# Substitutions in a nanobody against a DNA methyltransferase target

The target was methylated-DNA--[protein]-cysteine S-methyltransferase.

Target sequence: MKTVLDDDLSYLIYSVVEEIPIGAVATYGQIAKLIGKEKNAKLVARALKLSSLYGNFPCHRVVNHEGRIAPGWSEQINLLKSEGITFKDEFHVDLKKHQWNTL

Starting nanobody, numbered sequentially along the chain: EVQLVESGGGLVQPGGSLTLSCAASGFTVSSYLMAWYRQAPGKKRELVAAIARNGSTFYMDSVKGRFTISRDNAKNSVYLQMNSLRAEDTAVYYCARFPGSMIEGVSWGQGTLVTVSS

Predicted complex (target, then binder):
Amino acid sequence: MKTVLDDDLSYLIYSVVEEIPIGAVATYGQIAKLIGKEKNAKLVARALKLSSLYGNFPCHRVVNHEGRIAPGWSEQINLLKSEGITFKDEFHVDLKKHQWNTL
Amino acid sequence: EVQLVESGGGLVQPGGSLTLSCAASGFTVSSYLMAWYRQAPGKKRELVAAIARNGSTFYMDSVKGRFTISRDNAKNSVYLQMNSLRAEDTAVYYCARFPGSMIEGVSWGQGTLVTVSS
């Protein structure tokens, strides 16, 4: 079971999310690549949905590859705007300005 | 200036042990997520082990029980103890610091070669 989401992998994901600075966003794919699960951005998304079971992590700073916020998370926009994140339309952050440098 | 200097690589027989060291300067290792990655010939660089700010550790499945990541805050260093080495562990091993700012990427050391061969 090499791709099963367990407590250890979840804590690794949250530890990476904690590194995202205020004023930046990361994509699910960026996080997946950093943890060696490059082809499994869905695993990251599942972990982030469960984050409240593990603690309080800045999961609002994670968006999809187009910069789209999580569906059904109405507060995410306001959280990001309060951190200085600008949007290119109603649901997409301006990734060119705000994407976390992980290179 | 951020620097990461790996050492401890070498040639070892299968079943042997090595300790890799990563001496850090320009930052405090306990303030960042620190990790070891490795890159075998013809393969992508892959995460081996990580140690979070709070000291929690993570390992890739193939090294669990054989490798131990640790941190010595007084020496500002991160270590990888590698036991029961196998041929598939042959790679260049890199110490990494995850980025803590908008403008910095991952900080990498120069790498240290581990060769497991009879």

Every structure and binding outcome here was computed, not measured.

## Step 1. Isoleucine in place of Gly100

Gly100, in the binder's CDR3, only grazed target Pro21. With isoleucine there, predicted binding was far weaker than in the starting design, which remained the baseline. The variant could not be placed reliably, but the loop may have needed glycine's small size or backbone freedom.

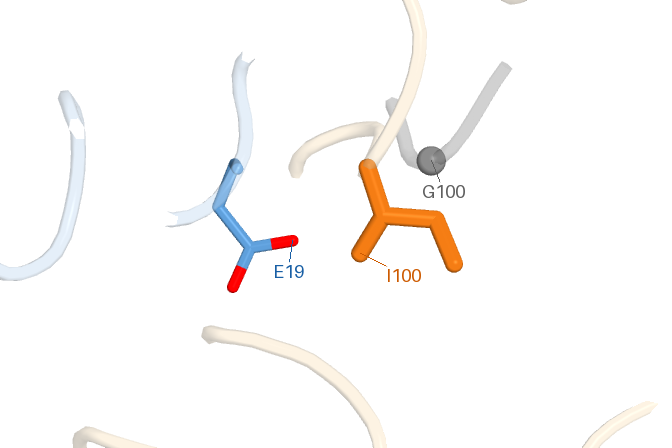
Isoleucine (orange) in place of Gly100 (gray), overlaid on the earlier design's pose, with target Glu19 (blue). Throughout, dashed lines are the polar contacts of just the one model drawn; the description keeps to bonds found in a majority of the models.

## Step 2. Methionine in place of Phe58

The binder's CDR2 residue Phe58 rested against target Asp8, Leu9 and Leu12. The binder with methionine was predicted to underperform the baseline. Its contacts were uncertain, though a flexible chain plausibly covered this patch less well than a flat ring.

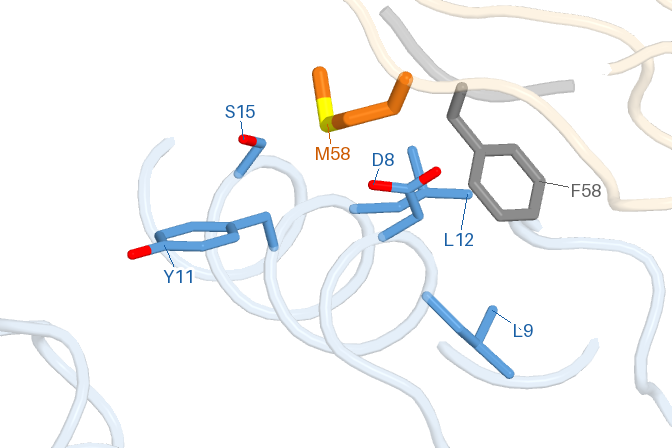
Methionine in place of Phe58, with target Asp8, Leu9, Tyr11, Leu12 and Ser15.

## Step 3. Phenylalanine in place of Ala50

Ala50, also in CDR2, made marginal contact with target Leu12. In the phenylalanine variant, the modelled interaction was weakened. No dependable arrangement emerged, and the ring may have been too large for the available space.

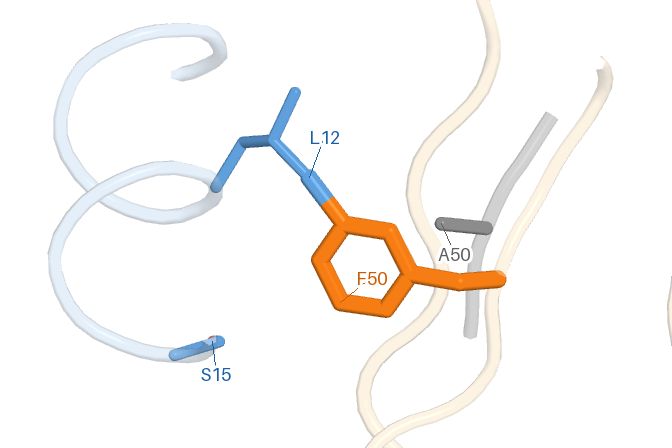
Phenylalanine in place of Ala50, with target Leu12 and Ser15.

## Step 4. Leucine in place of Phe58

Leucine replaced the CDR2 ring that lay on target Asp8, Leu9 and Leu12. Computed binding was much weaker than in the baseline, and the geometry was unresolved. Since methionine and leucine are both hydrophobic, the position seemed to need aromatic shape as well.

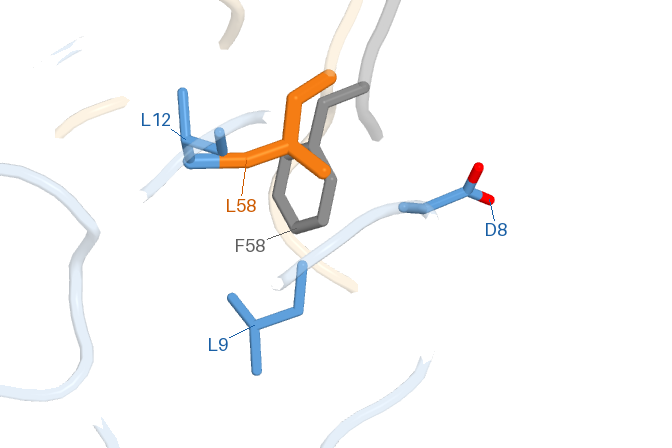
Leucine in place of Phe58, with target Asp8, Leu9 and Leu12.

## Step 5. Isoleucine in place of Phe98

In CDR3, Phe98 pressed against target Val16 and Leu34. The binder with isoleucine was predicted to outbind the baseline, and the substitution was carried forward.

Ile98 kept target Leu34 and exchanged Val16 for Glu19 and Trp100, while binder Pro99 gained a backbone hydrogen bond to target Trp100. The smaller, branched side chain probably let the loop settle differently against the target.

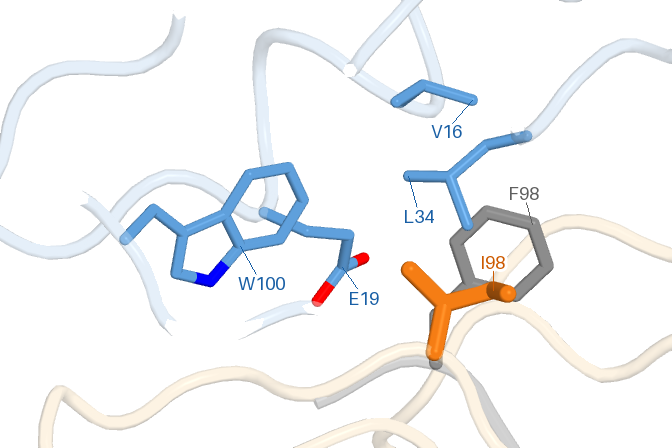
Isoleucine in place of Phe98, with target Val16, Glu19, Leu34 and Trp100.

## Step 6. Serine in place of Leu33

Leu33 of CDR1 sat against Ser15, Val16 and Glu19 on a target helix. In the serine variant, the predicted interaction was greatly weakened. New contacts could not be assigned, but a short, polar side chain would likely leave that surface poorly covered.

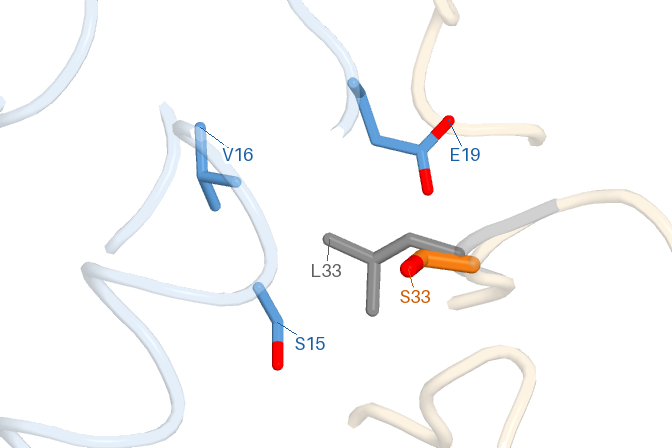
Serine in place of Leu33, overlaid on the earlier pose, with target Ser15, Val16 and Glu19.

## Step 7. Arginine in place of Gly105

Gly105 of CDR3 brushed Asn101, Thr102 and Leu103 at the target's C-terminal end. With arginine, modelled binding was far weaker than in the baseline. The complex was poorly defined, perhaps because a long, charged side chain had no room beside this tail.

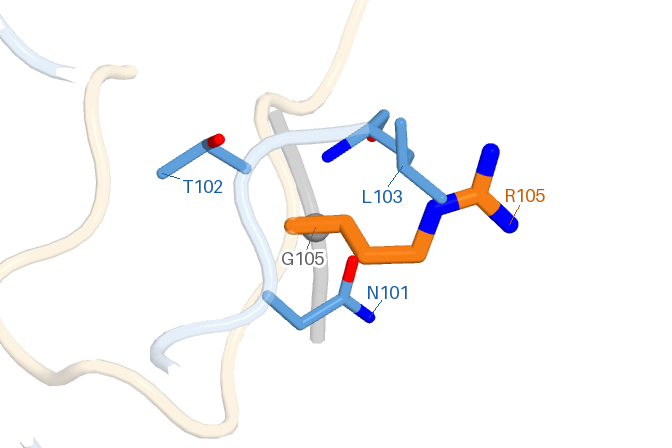
Arginine in place of Gly105, overlaid on the earlier pose, with target Asn101, Thr102 and Leu103.

## Step 8. Histidine in place of Val106

Val106 of CDR3 leaned on target Thr102 and shared a main-chain hydrogen bond with target Leu103. The binder with histidine was predicted to underperform the baseline by a wide margin. Its placement was uncertain, and the larger, more polar ring may have pushed the chains apart.

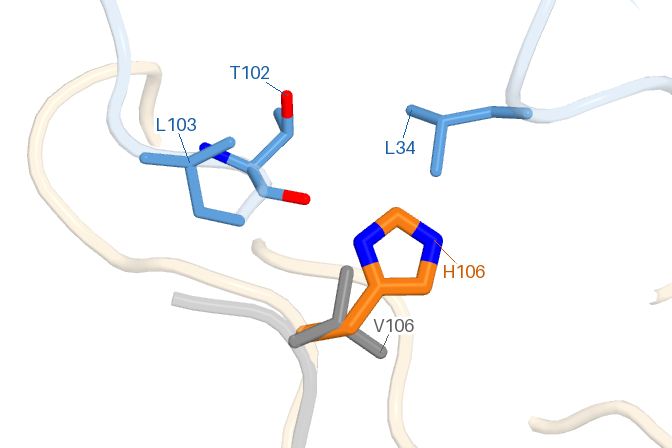
Histidine in place of Val106, overlaid on the earlier pose, with target Leu34, Thr102 and Leu103.

## Step 9. Methionine in place of Ser101

The binder's Ser101, in CDR3, lightly touched target Pro21 and Trp100. In the methionine variant, the computed interaction was roughly preserved, and the baseline kept serine.

Met101 made the same light contacts, while binder Met102 and Gly105 gained main-chain hydrogen bonds with target Asn101. Extra hydrogen bonds in a model thus did not guarantee a better outcome.

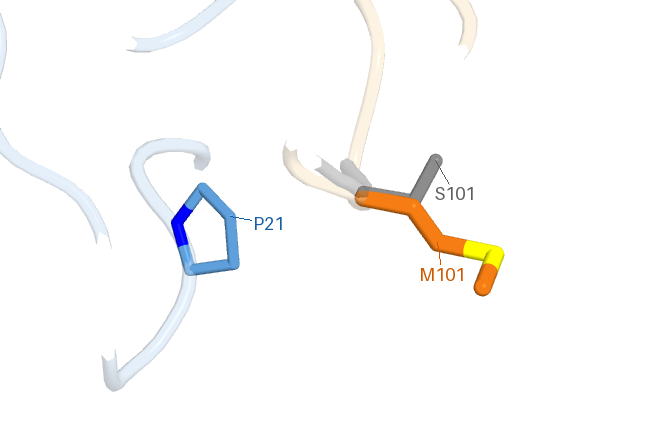
Methionine in place of Ser101, with target Pro21.

## Step 10. Phenylalanine in place of Val106

Phenylalanine replaced the CDR3 valine that met target Thr102 and the backbone of target Leu103. Predicted binding was far weaker than in the baseline, with no trustworthy geometry. Polar and nonpolar rings had both fared badly here, suggesting a limit of size or shape.

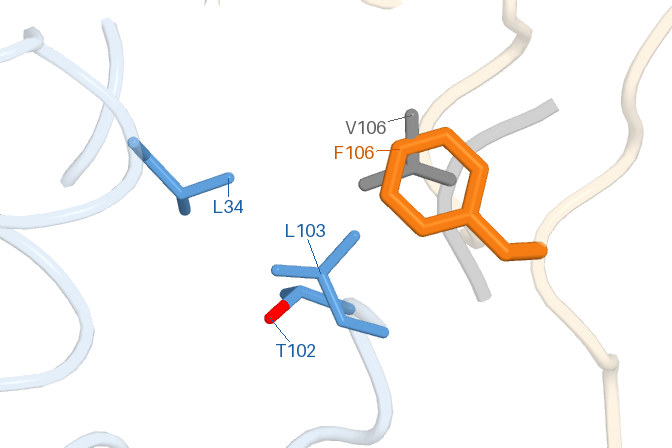
Phenylalanine in place of Val106, with target Leu34, Thr102 and Leu103.

## Step 11. Lysine in place of Leu33

Lysine took the CDR1 position facing target Ser15, Val16 and Glu19. This binder was predicted to fall far short of the baseline, and its contacts were unresolved. Although lysine can pair with glutamate, both this result and the one for serine pointed to a need for leucine's hydrophobic fit.

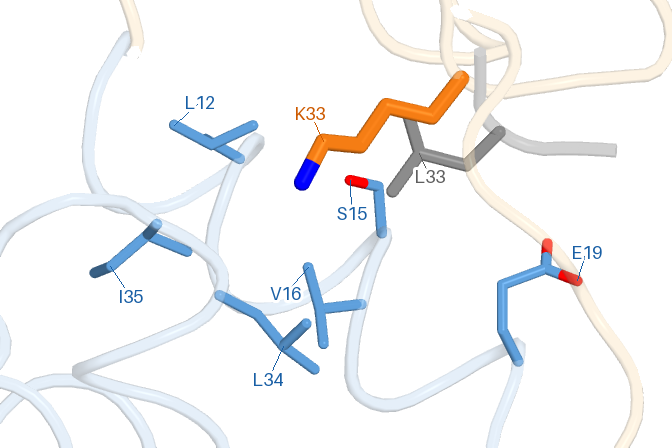
Lysine in place of Leu33, with target Leu12, Ser15, Val16, Glu19, Leu34 and Ile35.

## Step 12. Alanine in place of Gly105

Alanine added just a methyl group where CDR3 skimmed target Asn101, Thr102 and Leu103. The modelled interaction was greatly weakened, and the binder could not be positioned with confidence. Arginine's charge was therefore unlikely to be the whole explanation for the earlier loss here.

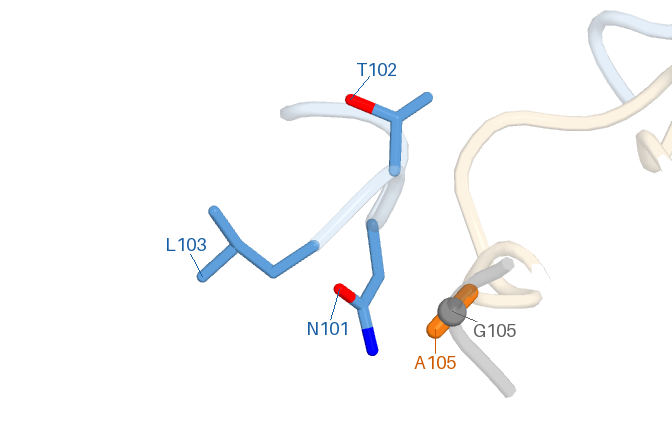
Alanine in place of Gly105, overlaid on the earlier pose, with target Asn101, Thr102 and Leu103.

## Step 13. Tyrosine in place of Gly105

Tyrosine put an aromatic ring at the same CDR3 site, beside the target's last three residues. The binder was predicted to underperform the baseline severely. No reliable structure resulted, but a site that apparently excluded a methyl group would hardly admit a ring.

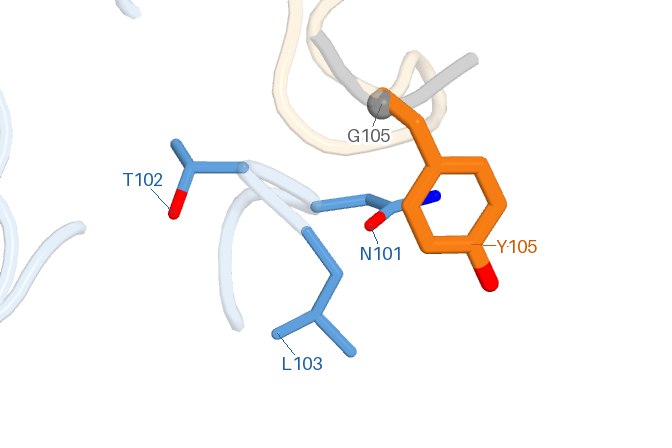
Tyrosine in place of Gly105, overlaid on the earlier pose, with target Asn101, Thr102 and Leu103.

## Step 14. Aspartate in place of Ser101

Aspartate brought a negative charge to the CDR3 position that grazed target Pro21 and Trp100. The computed interaction was weakened. Asp101 kept the same faint contacts, so these did not explain the loss. One possibility was the cost of partly shielding a charge from water.

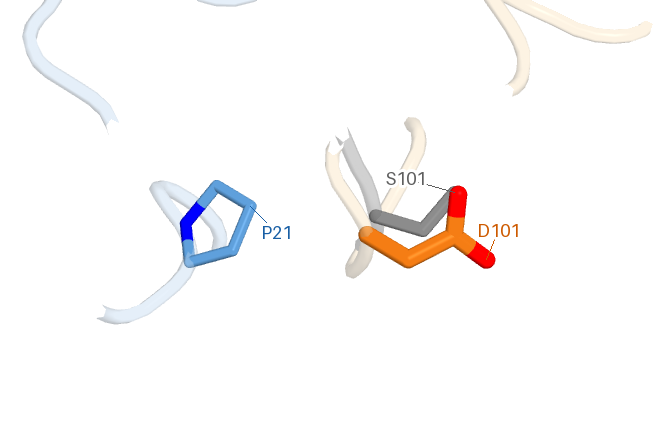
Aspartate in place of Ser101, with target Pro21.

## Step 15. Valine in place of Gly105

Valine replaced the CDR3 glycine lying alongside target Asn101, Thr102 and Leu103. Predicted binding was far weaker than in the baseline, and the arrangement was again uncertain. With four different side chains faring alike, the position probably demanded either very close approach or a backbone conformation that glycine adopts most easily.

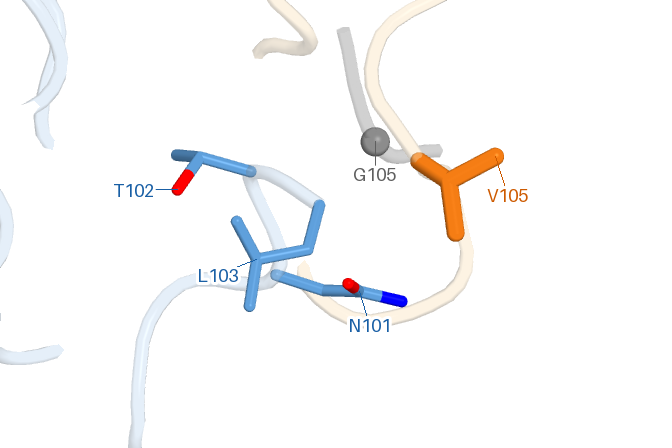
Valine in place of Gly105, with target Asn101, Thr102 and Leu103.

## Step 16. Leucine in place of Phe58

Leucine again replaced the CDR2 ring over target Asp8, Leu9 and Leu12, this time in a binder carrying Ile98. The variant was predicted to trail far behind the baseline, with no dependable placement. The change in CDR3 had apparently not eased the need for the ring.

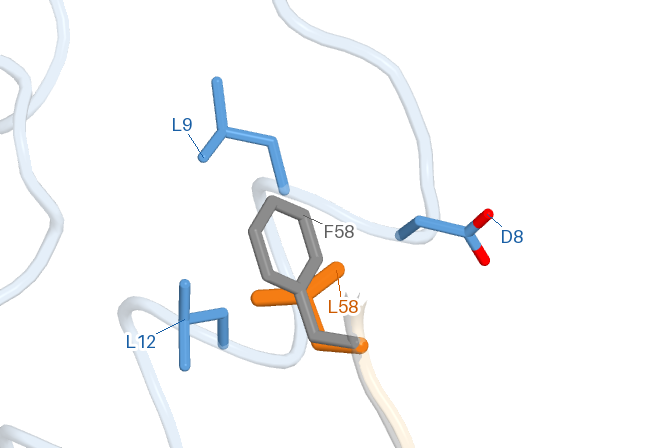
Leucine in place of Phe58, overlaid on the earlier pose, with target Asp8, Leu9 and Leu12.

## Step 17. Tyrosine in place of Ile103

The binder's Ile103, in CDR3, hydrogen-bonded through its backbone to target Asn101. In the tyrosine variant, the predicted interaction was strengthened, and Tyr103 joined Ile98 in the baseline.

Tyr103 kept that bond. The backbone hydrogen bond to target Trp100 shifted from binder Pro99 to Ser101, and binder Met102 gained a main-chain bond with target Asn101. The ring showed no new contact of its own, so it may have acted by adjusting the loop's shape.

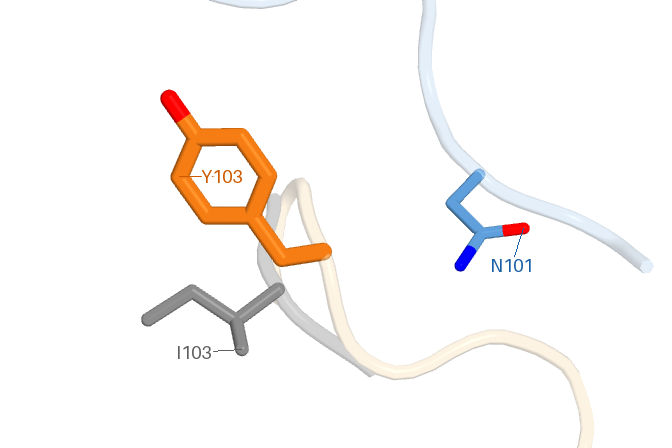
Tyrosine in place of Ile103, with target Asn101.

## Step 18. Glycine in place of Pro99

Pro99 of CDR3 nestled against target Trp100 and Thr102. With glycine, modelled binding was far stronger than in the baseline, and the substitution was carried forward.

Gly99 only skimmed target Glu19 and Trp100. Elsewhere, binder Asn54 gained a hydrogen bond to target Tyr11, binder Ser56 settled against that tyrosine, and binder Leu33 regained the backbone bond to target Glu19 seen at the start. Two links were lost: binder Lys64's salt bridge with target Asp8, and binder Val106's main-chain bond with target Leu103. Removing proline's rigid ring plausibly let the whole nanobody reseat, with distant gains outweighing the losses.

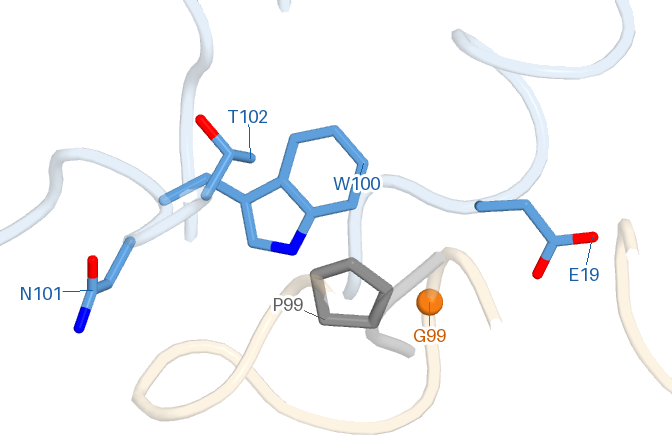
Glycine in place of Pro99, with target Glu19, Trp100, Asn101 and Thr102.

## Step 19. Isoleucine in place of Asn54

Asn54 of CDR2 lay against target Tyr11 and hydrogen-bonded to it. The binder with isoleucine was predicted to roughly match the baseline, which kept asparagine. Ile54 had no persistent target contact, and binder Ser56 also lost touch with target Tyr11. Those contacts therefore seemed dispensable, and were unlikely to explain the gain from Gly99.

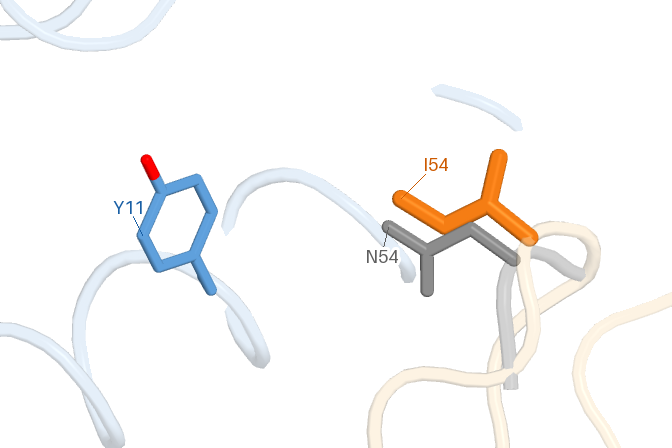
Isoleucine in place of Asn54, with target Tyr11.

## What the predictions favored

The best design came from step 18 and carried isoleucine in place of Phe98, glycine in place of Pro99 and tyrosine in place of Ile103. It had a confidently modelled interface and was predicted to bind far better than the start.

Final nanobody: EVQLVESGGGLVQPGGSLTLSCAASGFTVSSYLMAWYRQAPGKKRELVAAIARNGSTFYMDSVKGRFTISRDNAKNSVYLQMNSLRAEDTAVYYCARIGGSMYEGVSWGQGTLVTVSS

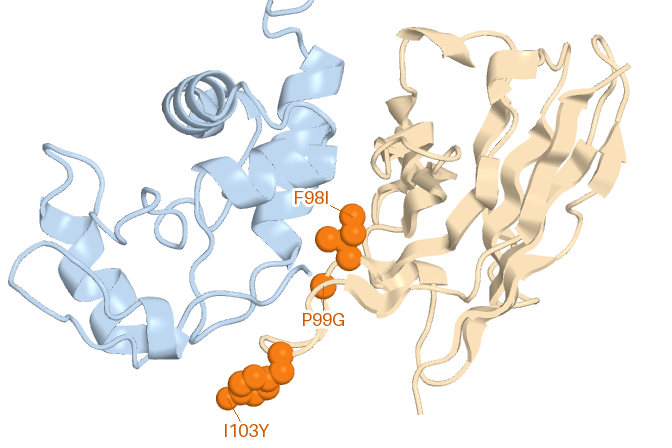
The final complex, with the target pale blue, the binder pale orange and the side chains that differ from the start as orange spheres.

Against the target's helices, the predictions favored hydrophobic binder side chains of particular shapes: leucine at 33 over target Ser15, Val16 and Glu19, an aromatic ring at 58 over target Asp8 and Leu12, and isoleucine at 98 against target Glu19 and the loop residue Trp100. Binder Arg53 and Lys44 formed salt bridges with target Glu19 and Glu38, respectively, while binder Tyr37 and Leu47 engaged target Leu34 and Ile35, though none of these four binder positions was varied.

Along the target's tail, the predictions favored a CDR3 that could offer backbone hydrogen bonds to target Trp100 and Asn101. That loop did best with glycine at 99, 100 and 105, tyrosine at 103 and a compact valine at 106.

In the binder, the predictions disfavored every side chain tried at 105, bulk at 50 and 100, rings at 106, polar or charged residues at 33, nonaromatic replacements at 58 and aspartate at 101. They tolerated methionine at 101 and isoleucine at 54, but neither brought a gain.